Mutating a nanobody against Arabidopsis prolyl 4-hydroxylase 5

The target was the Fe2OG dioxygenase domain of prolyl 4-hydroxylase 5 from Arabidopsis thaliana. The site consisted mostly of loops, with a few helix and strand residues. All structures and binding effects described here were computed predictions rather than measurements.

Target sequence: NGEGLQVLHYQVGQKYEPHYDYFLDEFNTKNGGQRIATVLMYLSDVDDGGETVFPAARGNISAVPWWNELSKCGKEGLSVLPKKRDALLFWNMRPDASLDPSSLHGGCPVVKGNKWSSTKWFHV

The binder was a 116-residue nanobody with this starting sequence: QLQLVESGGGLVQAGGSMRLSCAASGTGRPFYNGWHRQAPGKQRELVAKIIVAFTSYDDSVKGRFTISRDNTKNTVYLQMNSLKVEDTAVYYCAATTLDGEIKRYWGQGTQVTVSS

This is the structural model for those sequences.
Amino acid sequence: NGEGLQVLHYQVGQKYEPHYDYFLDEFNTKNGGQRIATVLMYLSDVDDGGETVFPAARGNISAVPWWNELSKCGKEGLSVLPKKRDALLFWNMRPDASLDPSSLHGGCPVVKGNKWSSTKWFHV
Amino acid sequence: QLQLVESGGGLVQAGGSMRLSCAASGTGRPFYNGWHRQAPGKQRELVAKIIVAFTSYDDSVKGRFTISRDNTKNTVYLQMNSLKVEDTAVYYCAATTLDGEIKRYWGQGTQVTVSS
């Protein structure tokens, strides 16, 4: 119940606008089930930028240990640095099967370097 | 908990510029800010939005309008250049927070009138 592995490459200036991985349409949901979880795998280090940012996530966004390494974009939400061989797991779905709004996420612009990542979605 | 107050509207000639401001007060950290407009007899429509460093614009204003945010002043701006008569509308700012649930807040609106 998963989709195929997606590999993405971002050059300097490239970004991915905030979105949900949770399907909001009946067509995709009926064709493969809902995306309950996402695993994002970082395949490269990025010199500056390229963070995965969660703009709607709660908490003290400046408390992350890597605060001082974040780009301007990355400091505007709860962010994870793209470190080669790291993986990020997050749930797209609340326990009641509805969209988890805290899963809103984007890719900050790459400021320096290249970002390579791979995504795997898990379905119910 | 969050209150939004728009300012900066008024009368402007076609081709002119105007800057709208949306000051936020109260509690909560919005993850989304937007400007909407409602012309007479039409539905309210999204004009511009900003989510952290990401901006997006309706095609009718792209290249002419710029949304920005000053987090130190808790204020969101809409810079409107090359104004057209069809930009005449009441402009509303919006903000969205997440505190257990999504909560949407609106300002009371500011009138923008573009004369030919």

Both chains are numbered sequentially, without an antibody numbering scheme. Each candidate was made from, and compared with, the current lead, meaning the best design up to that point.

Candidate 1 carried A53I in the binder's CDR2 loop, where alanine rested against target C73. With this mutation, engagement with the target was predicted to be enhanced, and the candidate became the current lead. Isoleucine kept the C73 contact and also reached target P109. The added nonpolar packing probably outweighed losses elsewhere: binder F54 no longer touched target C73 and G107, and binder E101 lost its salt bridge to target R94.

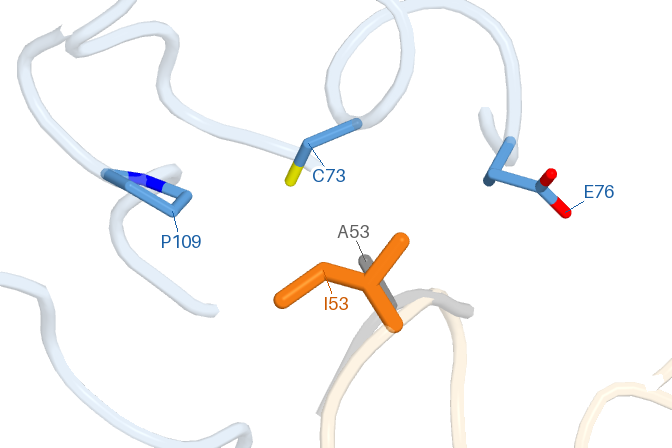
A53I near target C73, E76 and P109, with the old side chain in gray, the new one in orange and target residues in blue. The close-ups each come from a single predicted structure, whose polar contacts are dashed; the discussion ignores those that don't recur across predictions.

Candidate 2 combined F54H in CDR2 with I102E in CDR3. The phenylalanine lay along target K15, Y16, E17 and P18, and the isoleucine against target P101. This variant showed greatly reduced predicted binding and could not be placed reliably on the target. Both mutations made a packing residue more polar, so either could have been responsible.

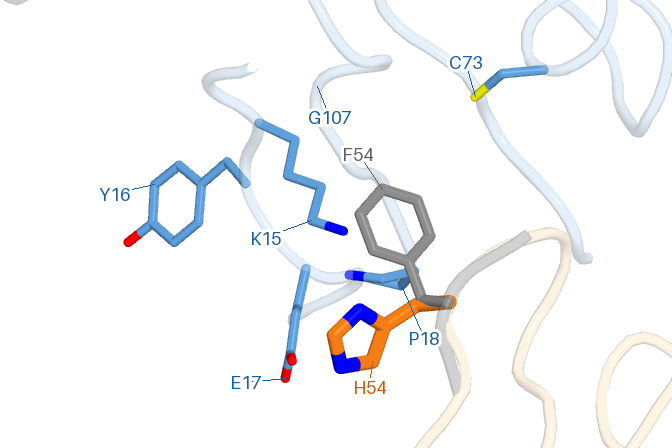
F54H laid onto the earlier design's pose, with target K15 to P18, C73 and G107.

Candidate 3 paired I53V with D99E in CDR3. Binder I53 touched target C73 and P109, while D99 only grazed target R58. The pair appeared to have essentially no effect on modelled binding and was not kept. Valine held C73 but not P109, and glutamate found no steady partner. This suggested that reaching P109 mattered less than having a branched nonpolar side chain beside C73.

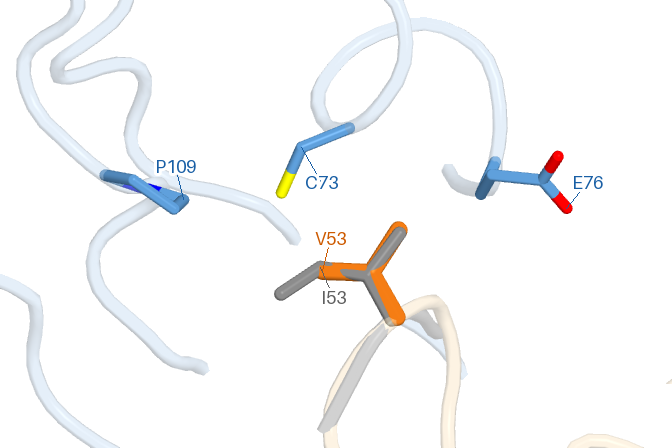
I53V beside target C73, E76 and P109.

Candidate 4 carried F54I alone, replacing the ring that lay along target K15 to P18. The mutation sharply weakened predicted binding, and no dependable pose emerged. Since isoleucine is also hydrophobic, this target loop probably required the broad, flat surface of the phenyl ring.

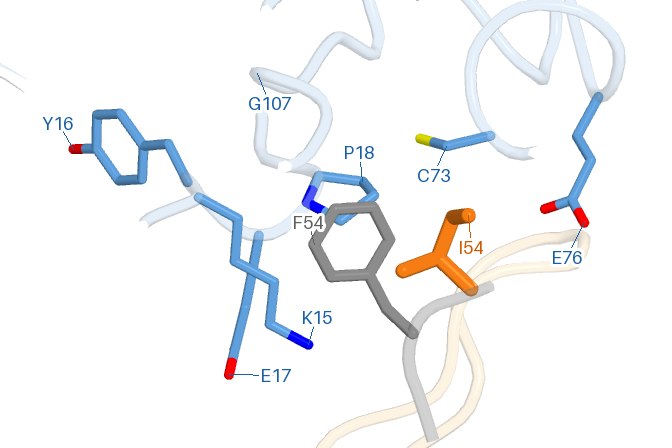
F54I with target K15 to P18, C73, E76 and G107.

Candidate 5 introduced R29I in CDR1, where arginine formed hydrogen bonds to the backbone of target P55 and A57. Predicted affinity fell far below that of the current lead, and the binding geometry was uncertain. A branched hydrocarbon may have been a poor substitute for a long, positively charged side chain beside polar backbone groups.

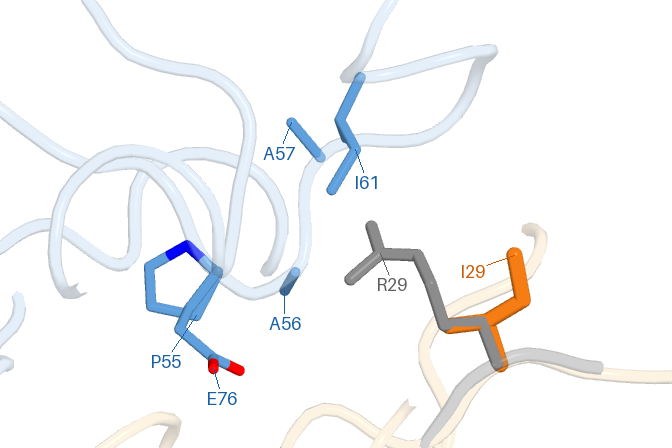
R29I laid onto the earlier design's pose, near target P55, A56, A57, I61 and E76.

Candidate 6 replaced the same backbone-bonding arginine through R29V. With valine there, engagement was expected to be severely impaired, and again no reliable pose was found. The smaller side chain fared like isoleucine, which pointed to the loss of arginine's properties as the likely cause.

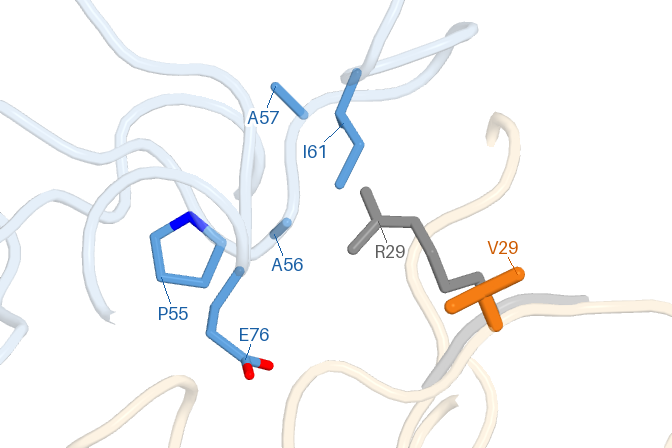
R29V laid onto the earlier design's pose, near target P55, A56, A57, I61 and E76.

Candidate 7 carried I51D in CDR2, where isoleucine sat against target P18 and P55. The variant showed much poorer computed binding, with no well-defined placement. Proline rings offer largely nonpolar surface, so an aspartate there would probably have had to shed water without gaining a polar partner.

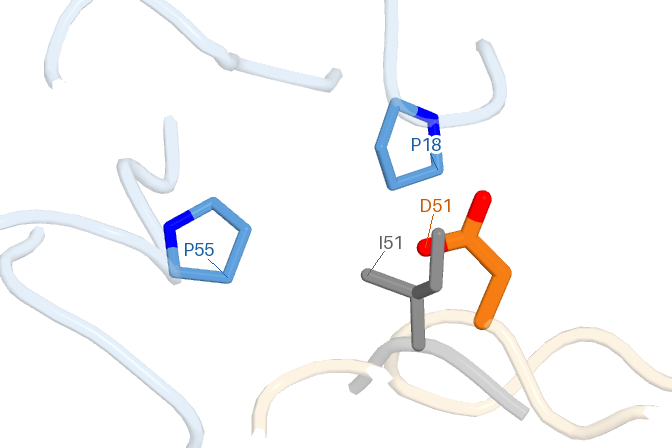
I51D beside target P18 and P55.

Candidate 8 introduced V52L in CDR2, where valine touched the target's V53, P55, C73 and E76. The mutation appeared to make little difference to predicted binding and was not retained. Leucine kept those contacts except C73, which binder F54 picked up, and binder R29 lost its hydrogen bonds to the target backbone. The interface seemed able to adjust around a slightly larger aliphatic residue without benefiting from it.

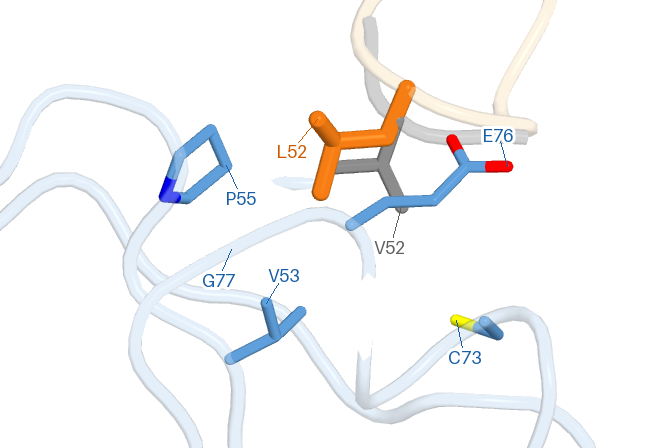
V52L among target V53, P55, C73, E76 and G77.

Candidate 9 combined R29K with D99E, changing the arginine bonded to target P55 and A57 and the aspartate that brushed target R58. Together they left predicted binding about the same, and the current lead stood. Neither new side chain made a steady contact. As in candidate 8, the arginine's hydrogen bonds seemed dispensable, so what lysine preserved, a positive charge on a long, flexible chain, may have mattered more.

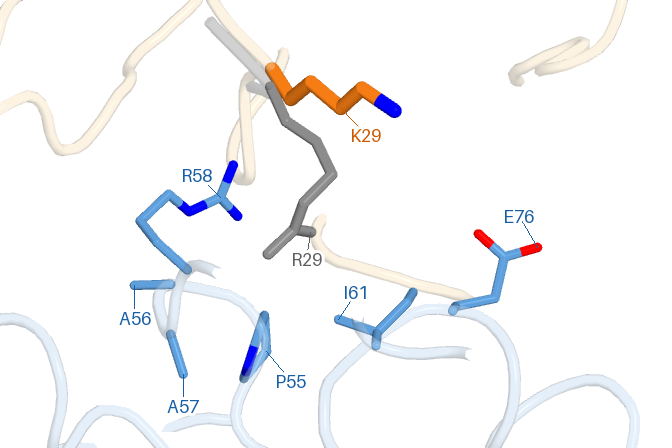
R29K near target P55 to R58, I61 and E76.

Candidate 10 joined D99E to G100Q in CDR3. The aspartate made only marginal contact with target R58, and the glycine formed a backbone hydrogen bond to target R94. Predicted affinity rose far above that of the current lead, and both mutations were carried forward. E99 formed a backbone hydrogen bond to R58, while Q100 lightly touched R58 and R94. Replacing a flexible glycine may have steadied the loop beside these arginines. D99E had brought no gain in its earlier pairings, but neither mutation was tried alone, so the credit belonged to the pair.

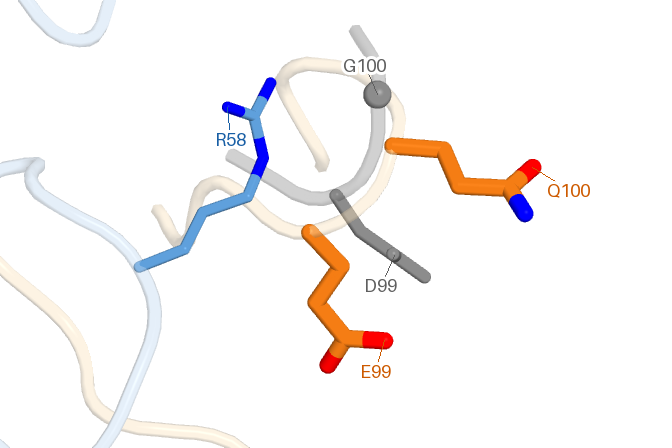
G100Q and D99E beside target R58.

Candidate 11 carried V52K, at a valine that now rested on target P55, C73 and E76. With lysine in its place, engagement was predicted to be greatly impaired, and the binder had no convincing pose. Although target E76 offered an opposite charge, the position had accepted valine and leucine, and it probably could not accommodate a long, charged side chain.

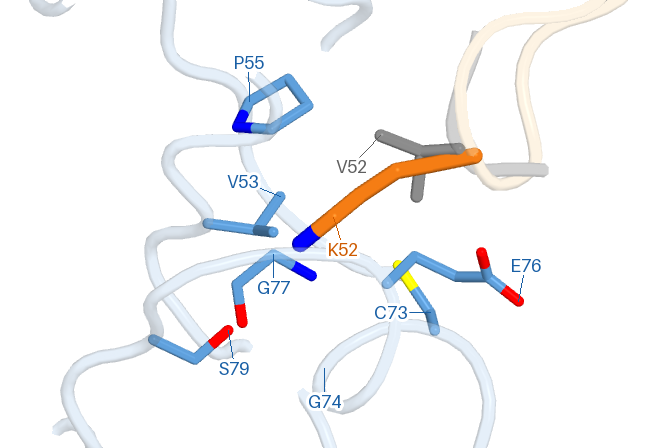
V52K laid onto the earlier design's pose, with nearby target residues including V53, P55, C73 and E76.

Candidate 12 combined I51M, at the contact with target P18 and P55, and F54V, at the contact with target K15 to P18. The variant showed far weaker modelled binding and could not be positioned with confidence. Given the result for F54I, losing the ring was a plausible cause, but the effect of methionine could not be separated from it.

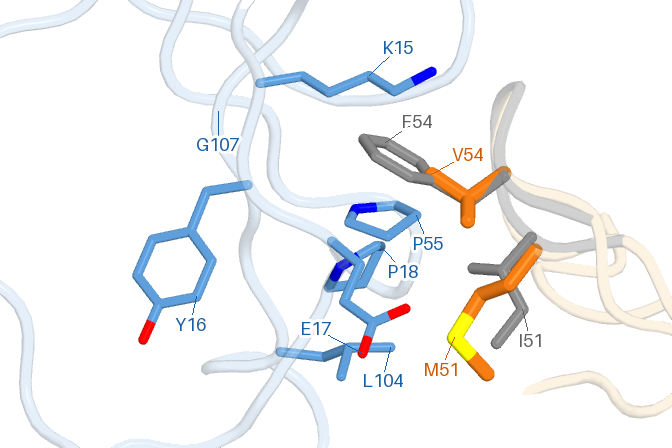
F54V and I51M laid onto the earlier design's pose, with target K15 to P18, P55, L104 and G107.

Candidate 13 introduced F31Y in CDR1, where phenylalanine nestled against target P55, A56 and L104. The mutation appeared to impair predicted binding. Tyrosine touched the same residues, so the contacts did not explain the decline. One possibility was that its hydroxyl was costly to bury in these nonpolar surroundings.

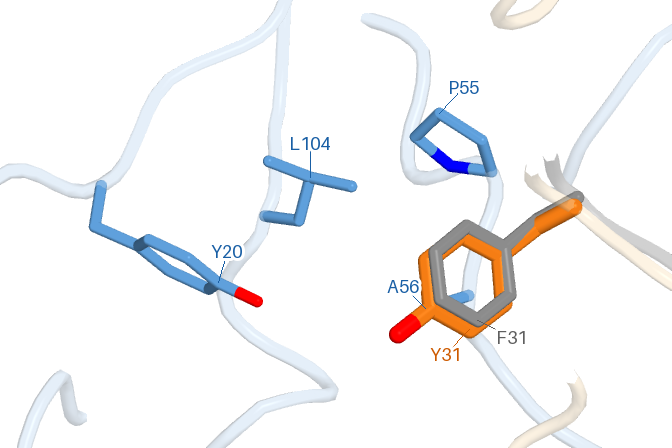
F31Y among target Y20, P55, A56 and L104.

Candidate 14 paired R29M with I102M. The arginine bonded to the backbone of target P55 and A57 and also leaned on target I61, while the isoleucine touched target P101. The pair greatly weakened computed binding and gave no trustworthy pose. Methionine is long and flexible but uncharged, so the result fitted a need for positive charge at binder position 29, although I102M could also have contributed.

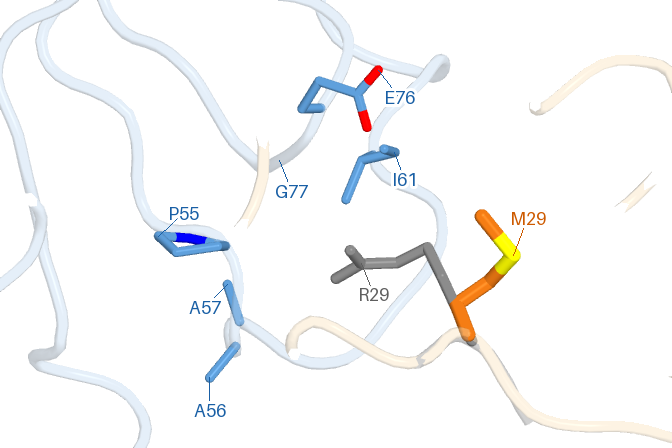
R29M laid onto the earlier design's pose, near target P55 to A57, I61, E76 and G77.

Candidate 15 carried Y32E, at a CDR1 tyrosine with no steady target contact. Predicted affinity improved, and this candidate became the current lead. The glutamate made no steady contact either, so direct interactions at this position did not explain the gain. An effect on loop conformation or overall charge was possible.

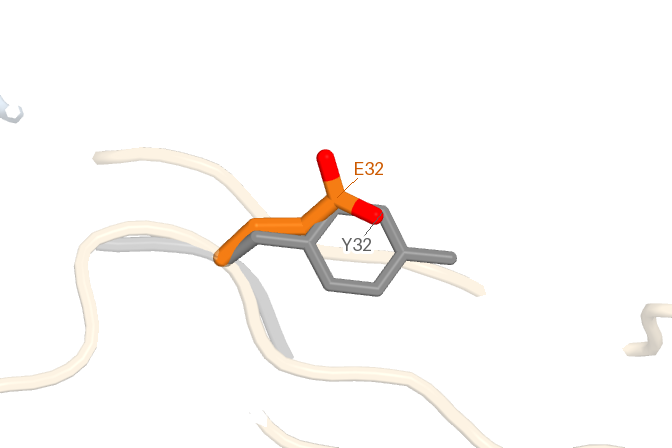
Y32E, with no target residue close enough to be drawn.

Candidate 16 introduced L98I in CDR3, where leucine lay against target A56, P101 and S102. With this isomer, engagement was expected to be impaired, and the mutation was not kept. Isoleucine retained A56 and P101 but exchanged S102 for target R58. Binder Q100, which had a backbone hydrogen bond to target R94 in the current lead, bonded to R58 instead. Branching closer to the backbone may have shifted the loop into a poorer fit.

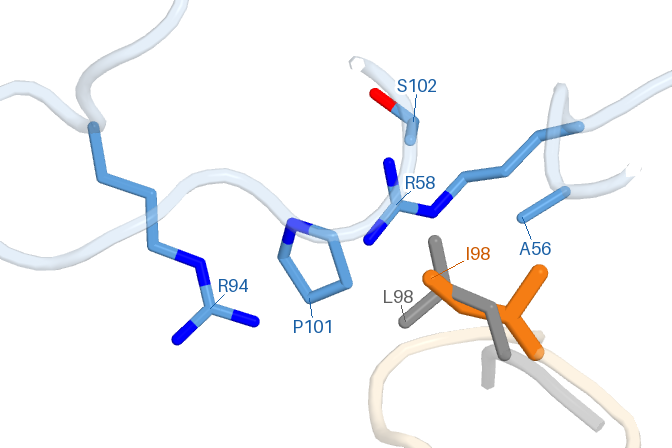
L98I among target A56, R58, R94, P101 and S102.

The best design overall was candidate 15, which carried Y32E, A53I, D99E and G100Q. It was predicted to bind far better than the starting nanobody, and its interface was modelled with confidence.

Final sequence: QLQLVESGGGLVQAGGSMRLSCAASGTGRPFENGWHRQAPGKQRELVAKIIVIFTSYDDSVKGRFTISRDNTKNTVYLQMNSLKVEDTAVYYCAATTLEQEIKRYWGQGTQVTVSS

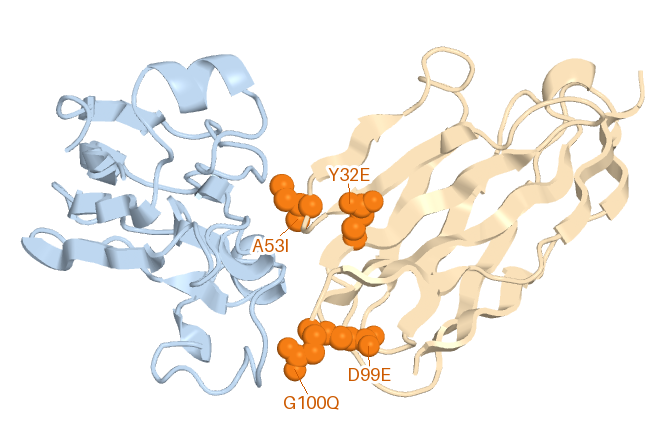
The final complex, with the target in pale blue, the binder in pale orange and the side chains that differ from the start as orange spheres.

Taken together, the predictions favored nonpolar packing from all three binder CDR loops. In CDR2, this meant phenylalanine at 54 along target K15 to P18, isoleucine at 51 against target P18 and P55, valine or leucine at 52 by target P55 and E76, and isoleucine or probably valine at 53 on target C73. Phenylalanine at binder position 31 suited target P55, A56 and L104, and leucine at 98 suited target A56, P101 and S102. Binder I102 also covered target P101, although it was never varied alone.

Around that packing, the predictions favored polar binder residues: arginine or lysine at 29, glutamate at 32, and E99 with Q100 beside target R58 and R94. The final model also held a salt bridge from binder E101 to target R94 and a hydrogen bond from framework N71 to target E76, neither tested by mutation. The changes to avoid, by these predictions, were a charge at binder position 51 or 52, a nonpolar residue at 29, loss of the phenyl ring at 54, an added hydroxyl at 31 and branching near the backbone at 98.